# Editing a minibinder against V-type ATP synthase subunit F

The target is V-type ATP synthase subunit F from Acholeplasmataceae.

Target sequence: MKKHDLVAIGHNENVYVFNAIGIESLIASKEELINIINEKVELGAKIFFISQKFSEEVNEIRKTFDSSYPILLMLAMDEDELSVGVKDLAQNVEKATGIKLF

Starting binder sequence: PPVPAEELKRRIVERLIEYARMDDPEEALRRLVEAVVEVFEEPIDPDDIEEVQVEASEALTILPQKVLRARRQ

Predicted starting complex, target first:
């Protein structure tokens, strides 16, 4: 895991699950998000793990970049925000392995 | 030459399956993050990046939810 390339940004303390695995993890407001992303990109960040609560802001921020980096991954950081796609993937894993993930 | 999106998405799902068997959800998450980083280090057709990002985001949501659930106990 590359220490300078990865940043996690969340809306509450759940983002610190990423801090436990050595990823710089920040709580931010919607208003702060673009400035934080730009600042971290200038410092070398390439992949961001971002709370999907910020989905509208991230979609606009993607338009300001014209390259494959930064990669902005939108994740549910609250249990009640799981998408159909996430639930389907978890079911497929359960079918393949017998391991219930939720 | 660019790696096809179908192959990159398959790698993500295969690594999720492999790491979902682990007893330690934080270590599983660490390993899955490393696998996702490796996927984005491959040459990817710009037209395919979004669908690879969606797959990675969905996979990376699952293991943190196991960690968060453990923290609520």
């Amino acid at each position: 895991m590359k220490k300078h390339d990865l940043v996690a940004i969340g809306h509450n303390e759940n983002v610190y699950v990423f801090n436990a695995i050595g990823i710089e993890s920040l709580i931010a407001s919607k208003e702060e998000l673009i400035n934080i992303i730009n600042e971290k990109v200038e410092l070398g960040a390439k992949i961001f793990f971002i709370s999907q609560k910020f989905s509208e802001e991230v979609n606009e921020i993607r338009k300001t970049f014209d390259s494959s980096y930064p990669i902005l991954l939108m994740l549910a950081m609250d249990e009640d925000e799981l998408s159909v796609g996430v639930k389907d993937l978890a079911q497929n894993v359960e079918k393949a392995t017998g391991i219930k993930l939720f | 030459p660019p790696v096809p999106a179908e192959e990159l998405k398959r790698r993500i799902v295969e690594r999720l399956i492999e790491y979902a068997r682990m007893d330690d959800p934080e270590e599983a998450l660490r390993r899955l993050v490393e696998a996702v980083v490796e996927v984005f280090e491959e040459p990817i057709d710009p037209d395919d990046i979004e669908e690879v990002q969606v797959e990675a985001s969905e996979a990376l949501t699952i293991l943190p939810q196991k960690v968060l659930r453990a923290r609520r106990q």

All structures and binding outcomes here are computed predictions, and measurements might tell a different story.

## p.Glu34Arg

In the presence of p.Glu34Arg, predicted binding appears unaffected. Neither glutamate nor arginine makes a lasting target contact from this site on the binder's second helix, which may be why the charge reversal is tolerated. The starting design remains the current lead.

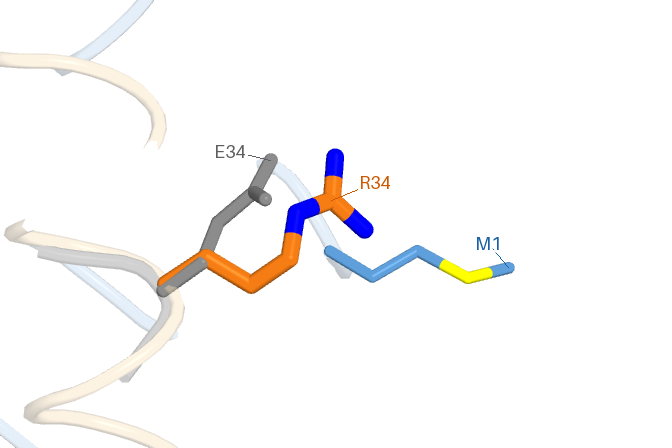
Binder edit p.Glu34Arg near target Met1, with the old side chain gray, the new one orange and the target blue. The close-ups each come from a single predicted structure, whose polar contacts are dashed; the text follows the consensus of the predictions, so the two can differ.

## p.Phe40Lys and p.Glu41Gly

Following p.Phe40Lys and p.Glu41Gly, the modelled complex shows severely impaired binding, and both edits are discarded. Binder Phe40 rests against target Ile71 and Leu73 and makes a backbone hydrogen bond to target Tyr69, which binder Glu41 grazes. Neither replacement engages the target, and the binder shifts position. Losing an aromatic anchor is a plausible cause, although glycine may also loosen the second helix.

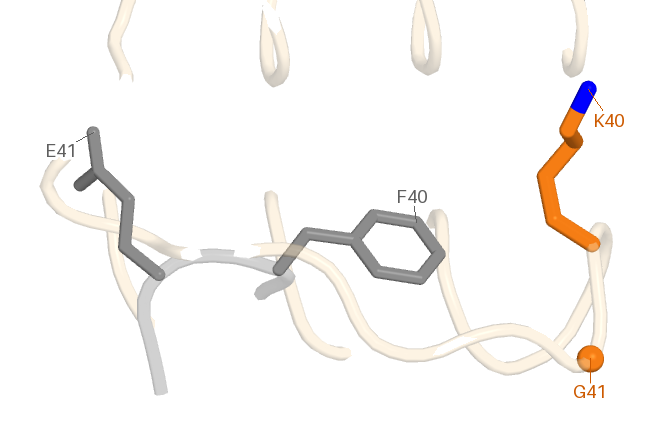
Binder edits p.Phe40Lys and p.Glu41Gly, with the earlier binder superimposed on the new pose.

## p.Pro1Ser

The p.Pro1Ser variant is predicted to bind better and becomes the current lead. Neither residue has a stable target contact at the binder's amino terminus. Elsewhere, binder Val33 gains target Ile23 and binder Leu68 gains target Val17, but the contacts do not explain how a terminal edit brings this about.

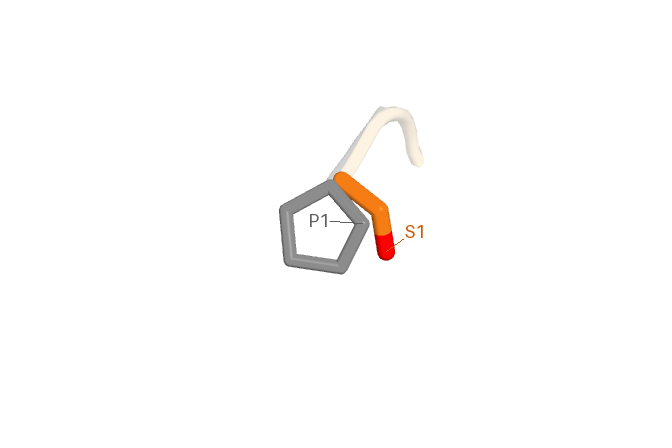
Close-up of binder edit p.Pro1Ser.

## p.Ala59Trp and p.Arg69Leu

With p.Ala59Trp and p.Arg69Leu, the binder is expected to hold the target less firmly, so the current lead stands. In the binder's third helix, Trp59 lies against target Leu89 and Val93, where alanine only brushes the former. However, binder Leu16 loses target Leu89, and the new leucine gives up arginine's contact with target Phe102. Tryptophan may be displacing existing packing, or the arginine may be missed; the pair cannot distinguish these.

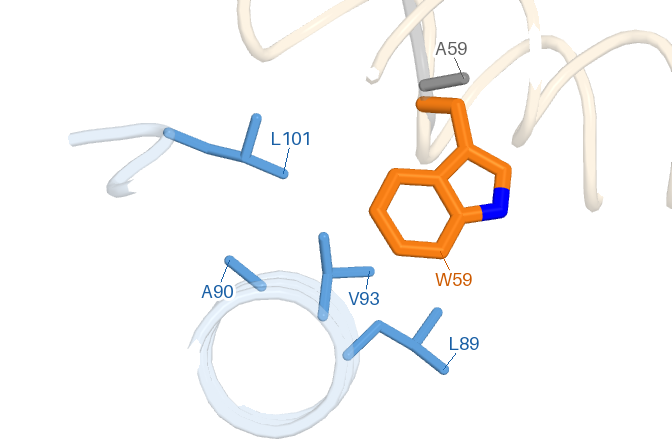
Binder edit p.Ala59Trp with target Leu89, Ala90, Val93 and Leu101.

## p.Glu58Pro and p.Thr61Val

Consider p.Glu58Pro and p.Thr61Val. Together they greatly hurt predicted binding and are dropped. In the current lead, binder Glu58 lies against target Gly85 and Val86, and binder Thr61 against target Ala76 and Val86. The edited binder cannot be placed reliably, so its contacts are unknown. Proline lacks the amide hydrogen that a helix needs and may disrupt the third helix, though losing threonine's hydroxyl could also matter.

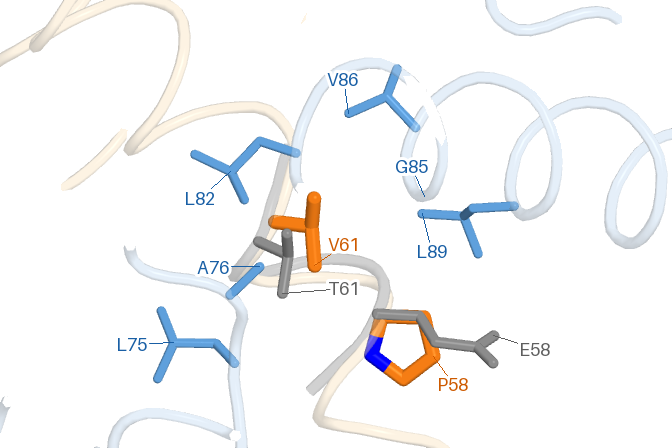
Binder edits p.Glu58Pro and p.Thr61Val with target Ala76, Gly85, Val86 and nearby residues.

## p.Thr61Asp

In the presence of p.Thr61Asp, computed binding appears unaffected, and threonine stays. Aspartate keeps the contacts with target Ala76 and Val86, reaches target Leu75 and hydrogen-bonds to the target backbone at Ala76. Some packing lapses elsewhere, including binder Ile62 against target Ala90. A small polar side chain seems to fit here, with no net reward for the added bond.

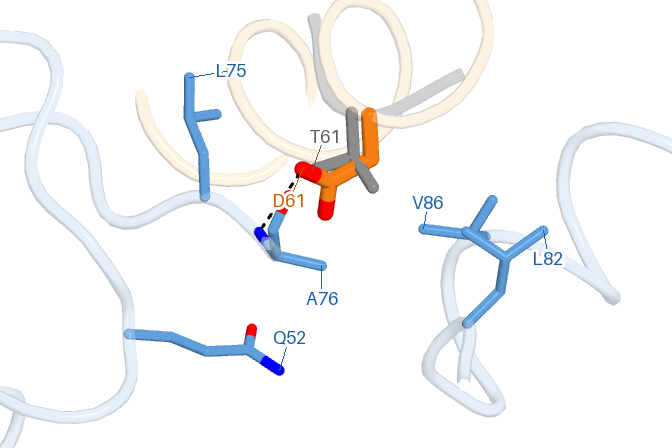
Binder edit p.Thr61Asp with target Gln52, Leu75, Ala76, Leu82 and Val86.

## p.Lys66Leu

Following p.Lys66Leu, the complex shows essentially unchanged predicted binding, and the edit is set aside. Leucine settles against target Leu101, which lysine only skims. The pairing is chemically suitable, but may be offset as binder Arg21 leaves target Ile99 and binder Gln65 leaves target Leu82.

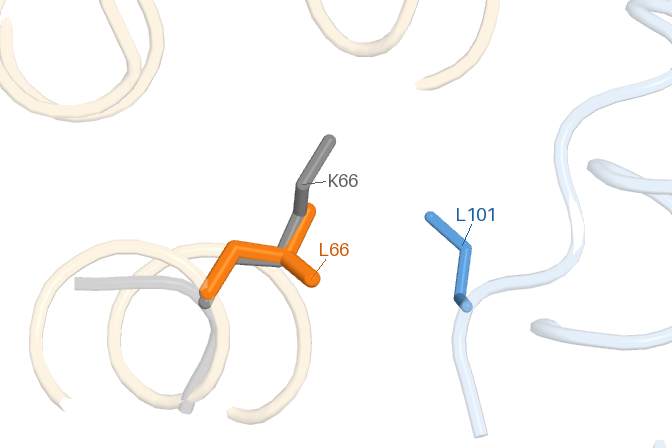
Binder edit p.Lys66Leu beside target Leu101.

## p.Val33Leu and p.Val36Trp

The variant with p.Val33Leu and p.Val36Trp is predicted to bind far worse and is dropped. Binder Val33 meets target Ile21 and Ile23, whereas leucine reaches target Phe18, Ile21 and Phe49. Binder Val36 grazes target Leu73, but tryptophan finds no lasting partner. Binder Leu16 also loses target Leu89. Extra bulk on the second helix may disturb how the binder's helices fit together, although neither edit can be blamed individually.

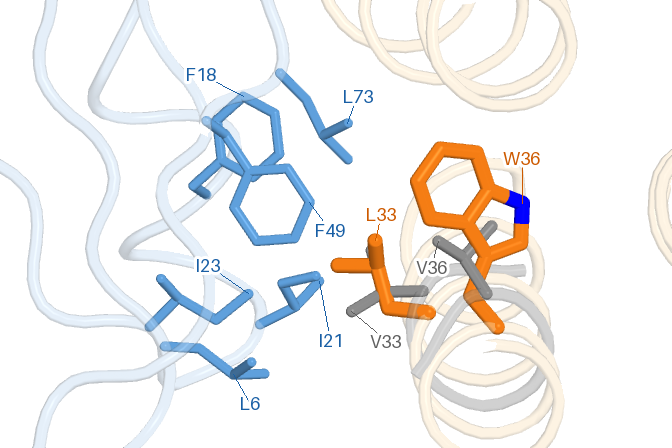
Binder edits p.Val33Leu and p.Val36Trp with target Leu6, Phe18, Ile21, Ile23, Phe49 and Leu73.

## p.Ile17Phe and p.Arg30Gln

With p.Ile17Phe and p.Arg30Gln, the modelled binder holds the target about as firmly, and neither edit is kept. On the binder's first helix, Ile17 touches target Val93 and Thr97, while phenylalanine covers target Asn92, Val93 and Ala96. Binder Gln30 preserves arginine's contact with target Ile21. Both sites appear to exchange one adequate fit for another.

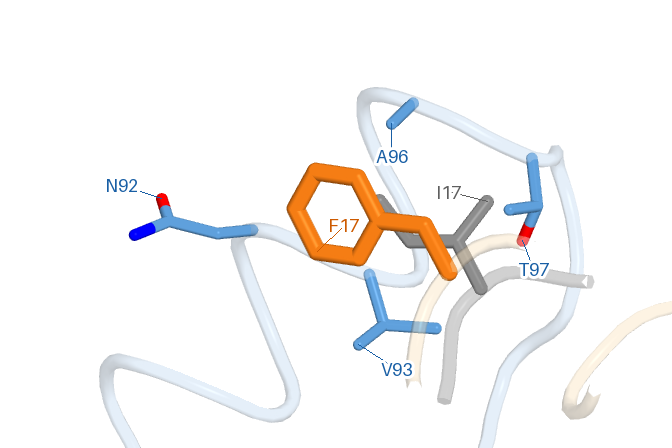
Binder edit p.Ile17Phe with target Asn92, Val93, Ala96 and Thr97.

## p.Ile17Val and p.Asp23Glu

Consider p.Ile17Val and p.Asp23Glu. They leave predicted binding much the same, and the current lead stands. Valine retains isoleucine's contacts with target Val93 and Thr97, suggesting that this patch accepts hydrophobic side chains of several sizes. Binder position 23 lies in a loop and has no regular target partner with either acid.

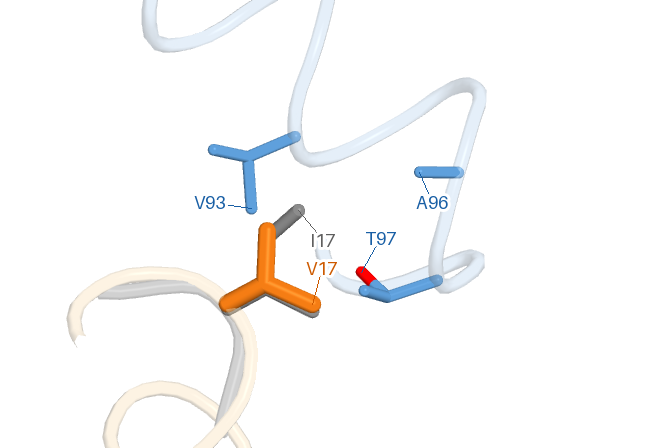
Binder edit p.Ile17Val with target Val93, Ala96 and Thr97.

## p.Glu58Lys and p.Thr61Phe

In the presence of p.Glu58Lys and p.Thr61Phe, predicted binding appears diminished, and both are discarded. Lysine keeps glutamate's contacts with target Gly85 and Val86, and phenylalanine adds target Gln52 and Leu75 to threonine's partners. Next door, however, binder Ile62 loses target Leu89 and Ala90. The ring may lever its neighbour away from the target helix, though the charge reversal could also contribute.

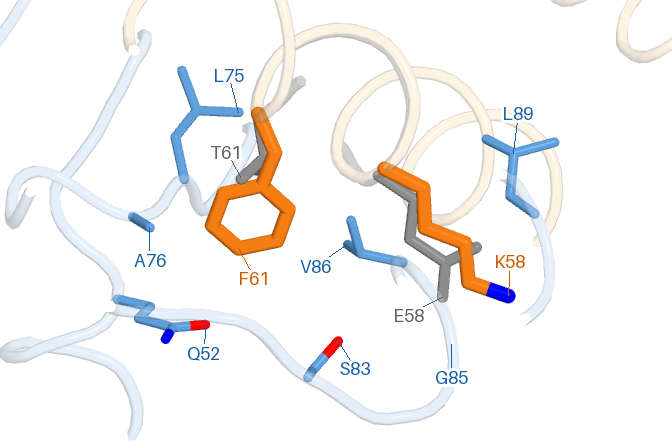
Binder edits p.Glu58Lys and p.Thr61Phe with target Gln52, Leu75, Gly85, Val86 and nearby residues.

## p.Val37Tyr and p.Arg72Leu

Following p.Val37Tyr and p.Arg72Leu, the modelled complex shows little change in binding, so neither is retained. Tyrosine keeps valine's contacts with target Met1, Leu6 and Ile47 and adds a hydrogen bond to target Asp5. Near the binder's carboxyl terminus, leucine forfeits arginine's salt bridge to target Glu79. The gain and loss may cancel, or both may be minor.

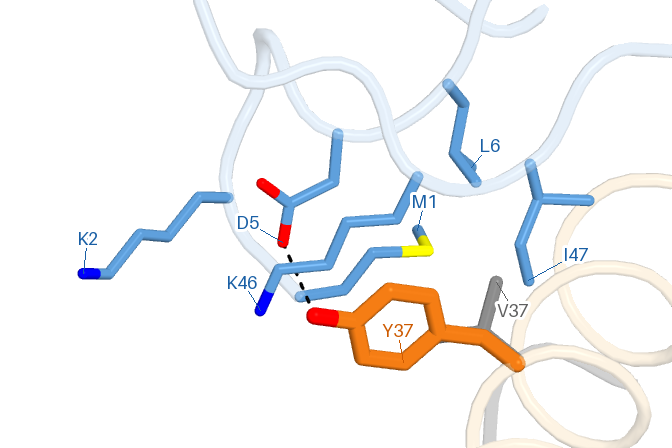
Binder edit p.Val37Tyr with target Met1, Asp5, Leu6, Ile47 and nearby residues.

## p.Gln65Ile

The p.Gln65Ile variant brings no clear gain or loss in predicted binding, and glutamine stays. Isoleucine still lies against target Glu79, Leu82 and Phe102, but the hydrogen bond to the backbone of target Ala76 disappears. That bond seems dispensable while the surrounding packing survives.

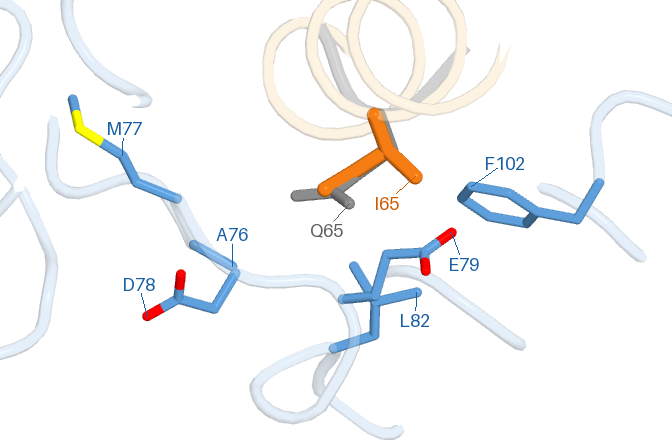
Binder edit p.Gln65Ile with target Ala76, Glu79, Leu82, Phe102 and nearby residues.

## p.Glu55His

With p.Glu55His, the binder is expected to hold the target about as firmly, and the current lead is unchanged. Glutamate on the binder's third helix only brushes target Leu89, and histidine has no persistent partner. Hydrogen bonds appear from binder Gln53 to target Arg62 and from binder Thr61 to the backbone of target Ala76, without evident benefit.

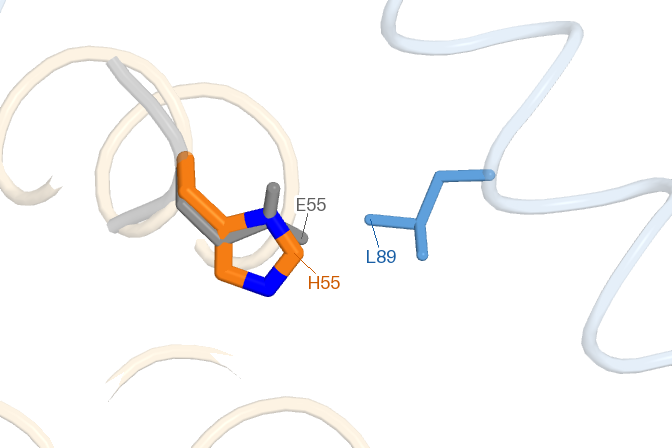
Binder edit p.Glu55His near target Leu89.

## p.Glu50Leu

Consider p.Glu50Leu. It makes no clear difference to computed binding and is set aside. Early in the binder's third helix, glutamate has no stable target contact, and leucine merely grazes target Arg62. The site probably offers too little nonpolar surface to reward a hydrophobic side chain.

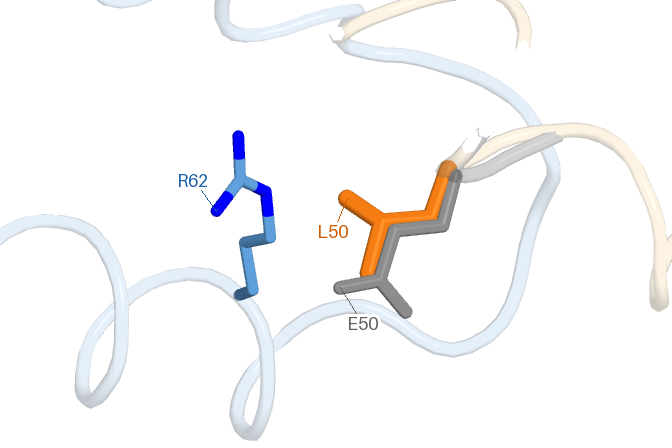
Binder edit p.Glu50Leu near target Arg62.

## p.Gln53Ala and p.Ser57Gly

In the presence of p.Gln53Ala and p.Ser57Gly, predicted binding appears unaffected, and neither is carried forward. Binder Gln53 lies along the target strand at Ile71 and Leu73, and binder Ser57 hydrogen-bonds to the backbone of target Met74. Their smaller replacements only skim this strand. These interactions may contribute little, or a new hydrogen bond from binder Thr61 to the backbone of target Ala76 may compensate.

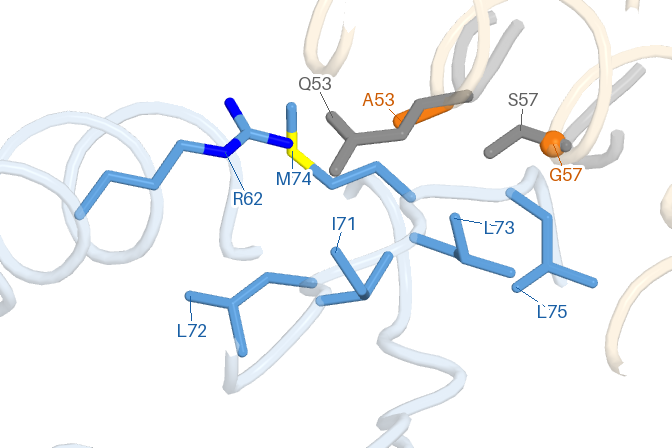
Binder edits p.Gln53Ala and p.Ser57Gly with target Arg62 and Ile71 through Leu75.

## p.Glu55His and p.Pro64Phe

Following p.Glu55His and p.Pro64Phe, the complex shows improved predicted binding, and this design becomes the current lead. Binder Pro64 touches only target Val17, whereas phenylalanine nestles among target Asn14, Val17, Phe18, Leu75 and Met77. Binder Gln53 and Arg69 gain hydrogen bonds to the target backbone at Leu72 and Leu101, respectively, and binder Arg71 reaches target Val17.

Binder His55 again has no lasting contact and is neutral on its own, so phenylalanine is the likely source of the gain. Its ring appears to fill a largely hydrophobic recess between a target helix and strand, and removing proline may also steady the binder's third helix.

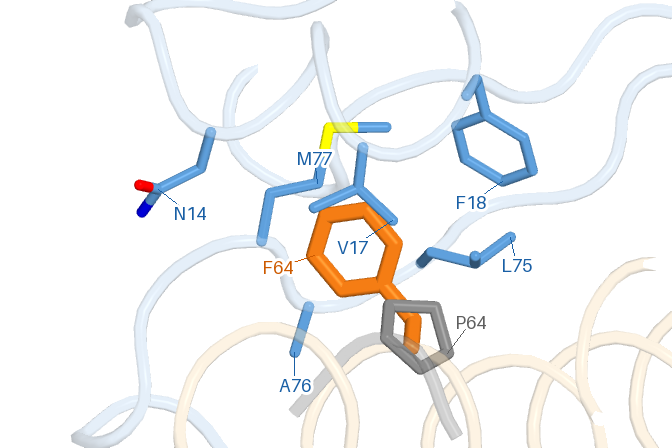
Binder edit p.Pro64Phe with target Asn14, Val17, Phe18, Leu75, Ala76 and Met77.

## p.Ala28Gly and p.Ile49Leu

The variant with p.Ala28Gly and p.Ile49Leu is predicted to bind about as well as the current lead and is not adopted. Binder position 28 stays out of the interface with either residue. Binder Ile49 rests on target Ser68, while leucine only brushes target Ser68 and Ile71, suggesting that close packing here matters little.

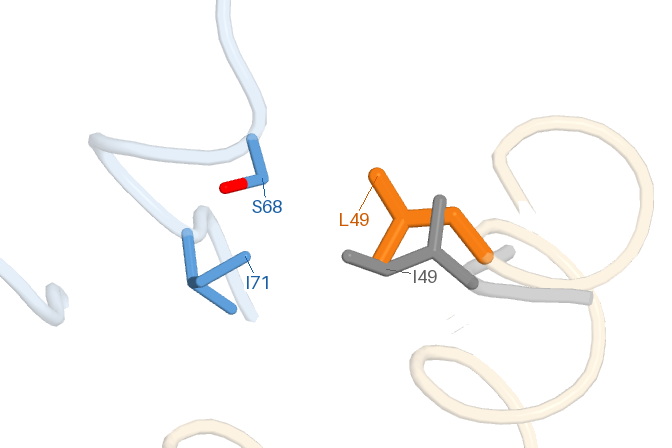
Binder edit p.Ile49Leu with target Ser68 and Ile71.

## p.Ile49Leu

With p.Ile49Leu alone, the modelled binder holds the target about as firmly, and isoleucine stays. Leucine preserves the contact with target Ser68, so the two isomers seem interchangeable. As in the preceding design, binder Glu41 picks up target Met1, and binder Gln53 loses its hydrogen bond to target Leu72 at no apparent net cost.

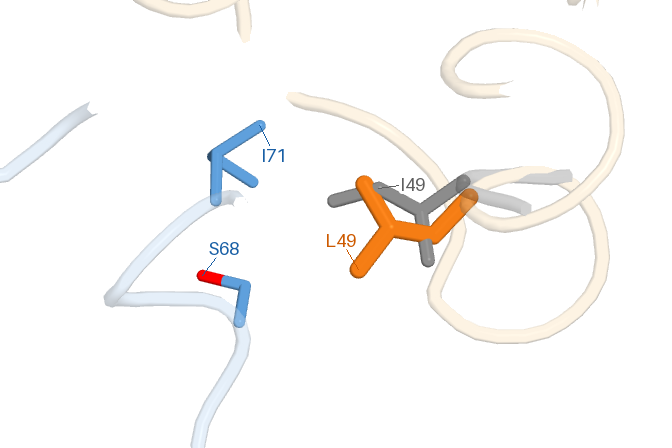
Binder edit p.Ile49Leu, made alone, beside target Ser68 and Ile71.

## The resulting design

The best design carries p.Pro1Ser, p.Glu55His and p.Pro64Phe. It is predicted to bind far better than the starting design, and its interface is modelled with confidence.

Final binder sequence: SPVPAEELKRRIVERLIEYARMDDPEEALRRLVEAVVEVFEEPIDPDDIEEVQVHASEALTILFQKVLRARRQ

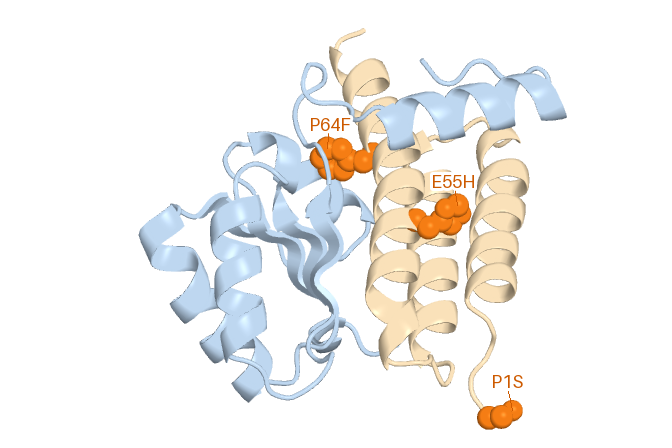
The whole final complex, with the target pale blue, the binder pale orange and side chains that differ from the start as orange spheres.

## What this target wants from a binder

The predictions favor a mostly hydrophobic face centred on the binder's third helix. The clearest preference is for phenylalanine over proline at binder position 64, facing target Val17, Phe18, Leu75 and Met77. Nearby, binder Leu60 covers target Phe49 and Leu75, and binder Ile62 meets target Leu89, Ala90, Leu101 and Phe102. The case for these two aliphatic residues rests on contacts, since neither is edited.

The other helices extend this face. Binder Leu16 and Ile17 cover the target helix around Val93, with latitude in hydrophobic size at binder position 17. On the binder's second helix, the predictions favor keeping compact valines at 33 and 36 and the aromatic Phe40, which lies against target Ile71 and Leu73. Binder position 61 suits a small polar residue, either threonine or aspartate. Individual hydrogen bonds come and go with little predicted effect, and binder positions 34, 49, 50 and 55 tolerate the replacements tried.

The warnings all come from paired edits, so they apply most securely to the pairs. In the binder, the predictions disfavor lysine at 40 with glycine at 41, proline at 58 with valine at 61, and added bulk at 33 and 36. Less severe losses follow tryptophan at 59 with leucine at 69, and lysine at 58 with phenylalanine at 61. A large side chain appears to be favored where it fills vacant space on the target while leaving the main hydrophobic contacts in place.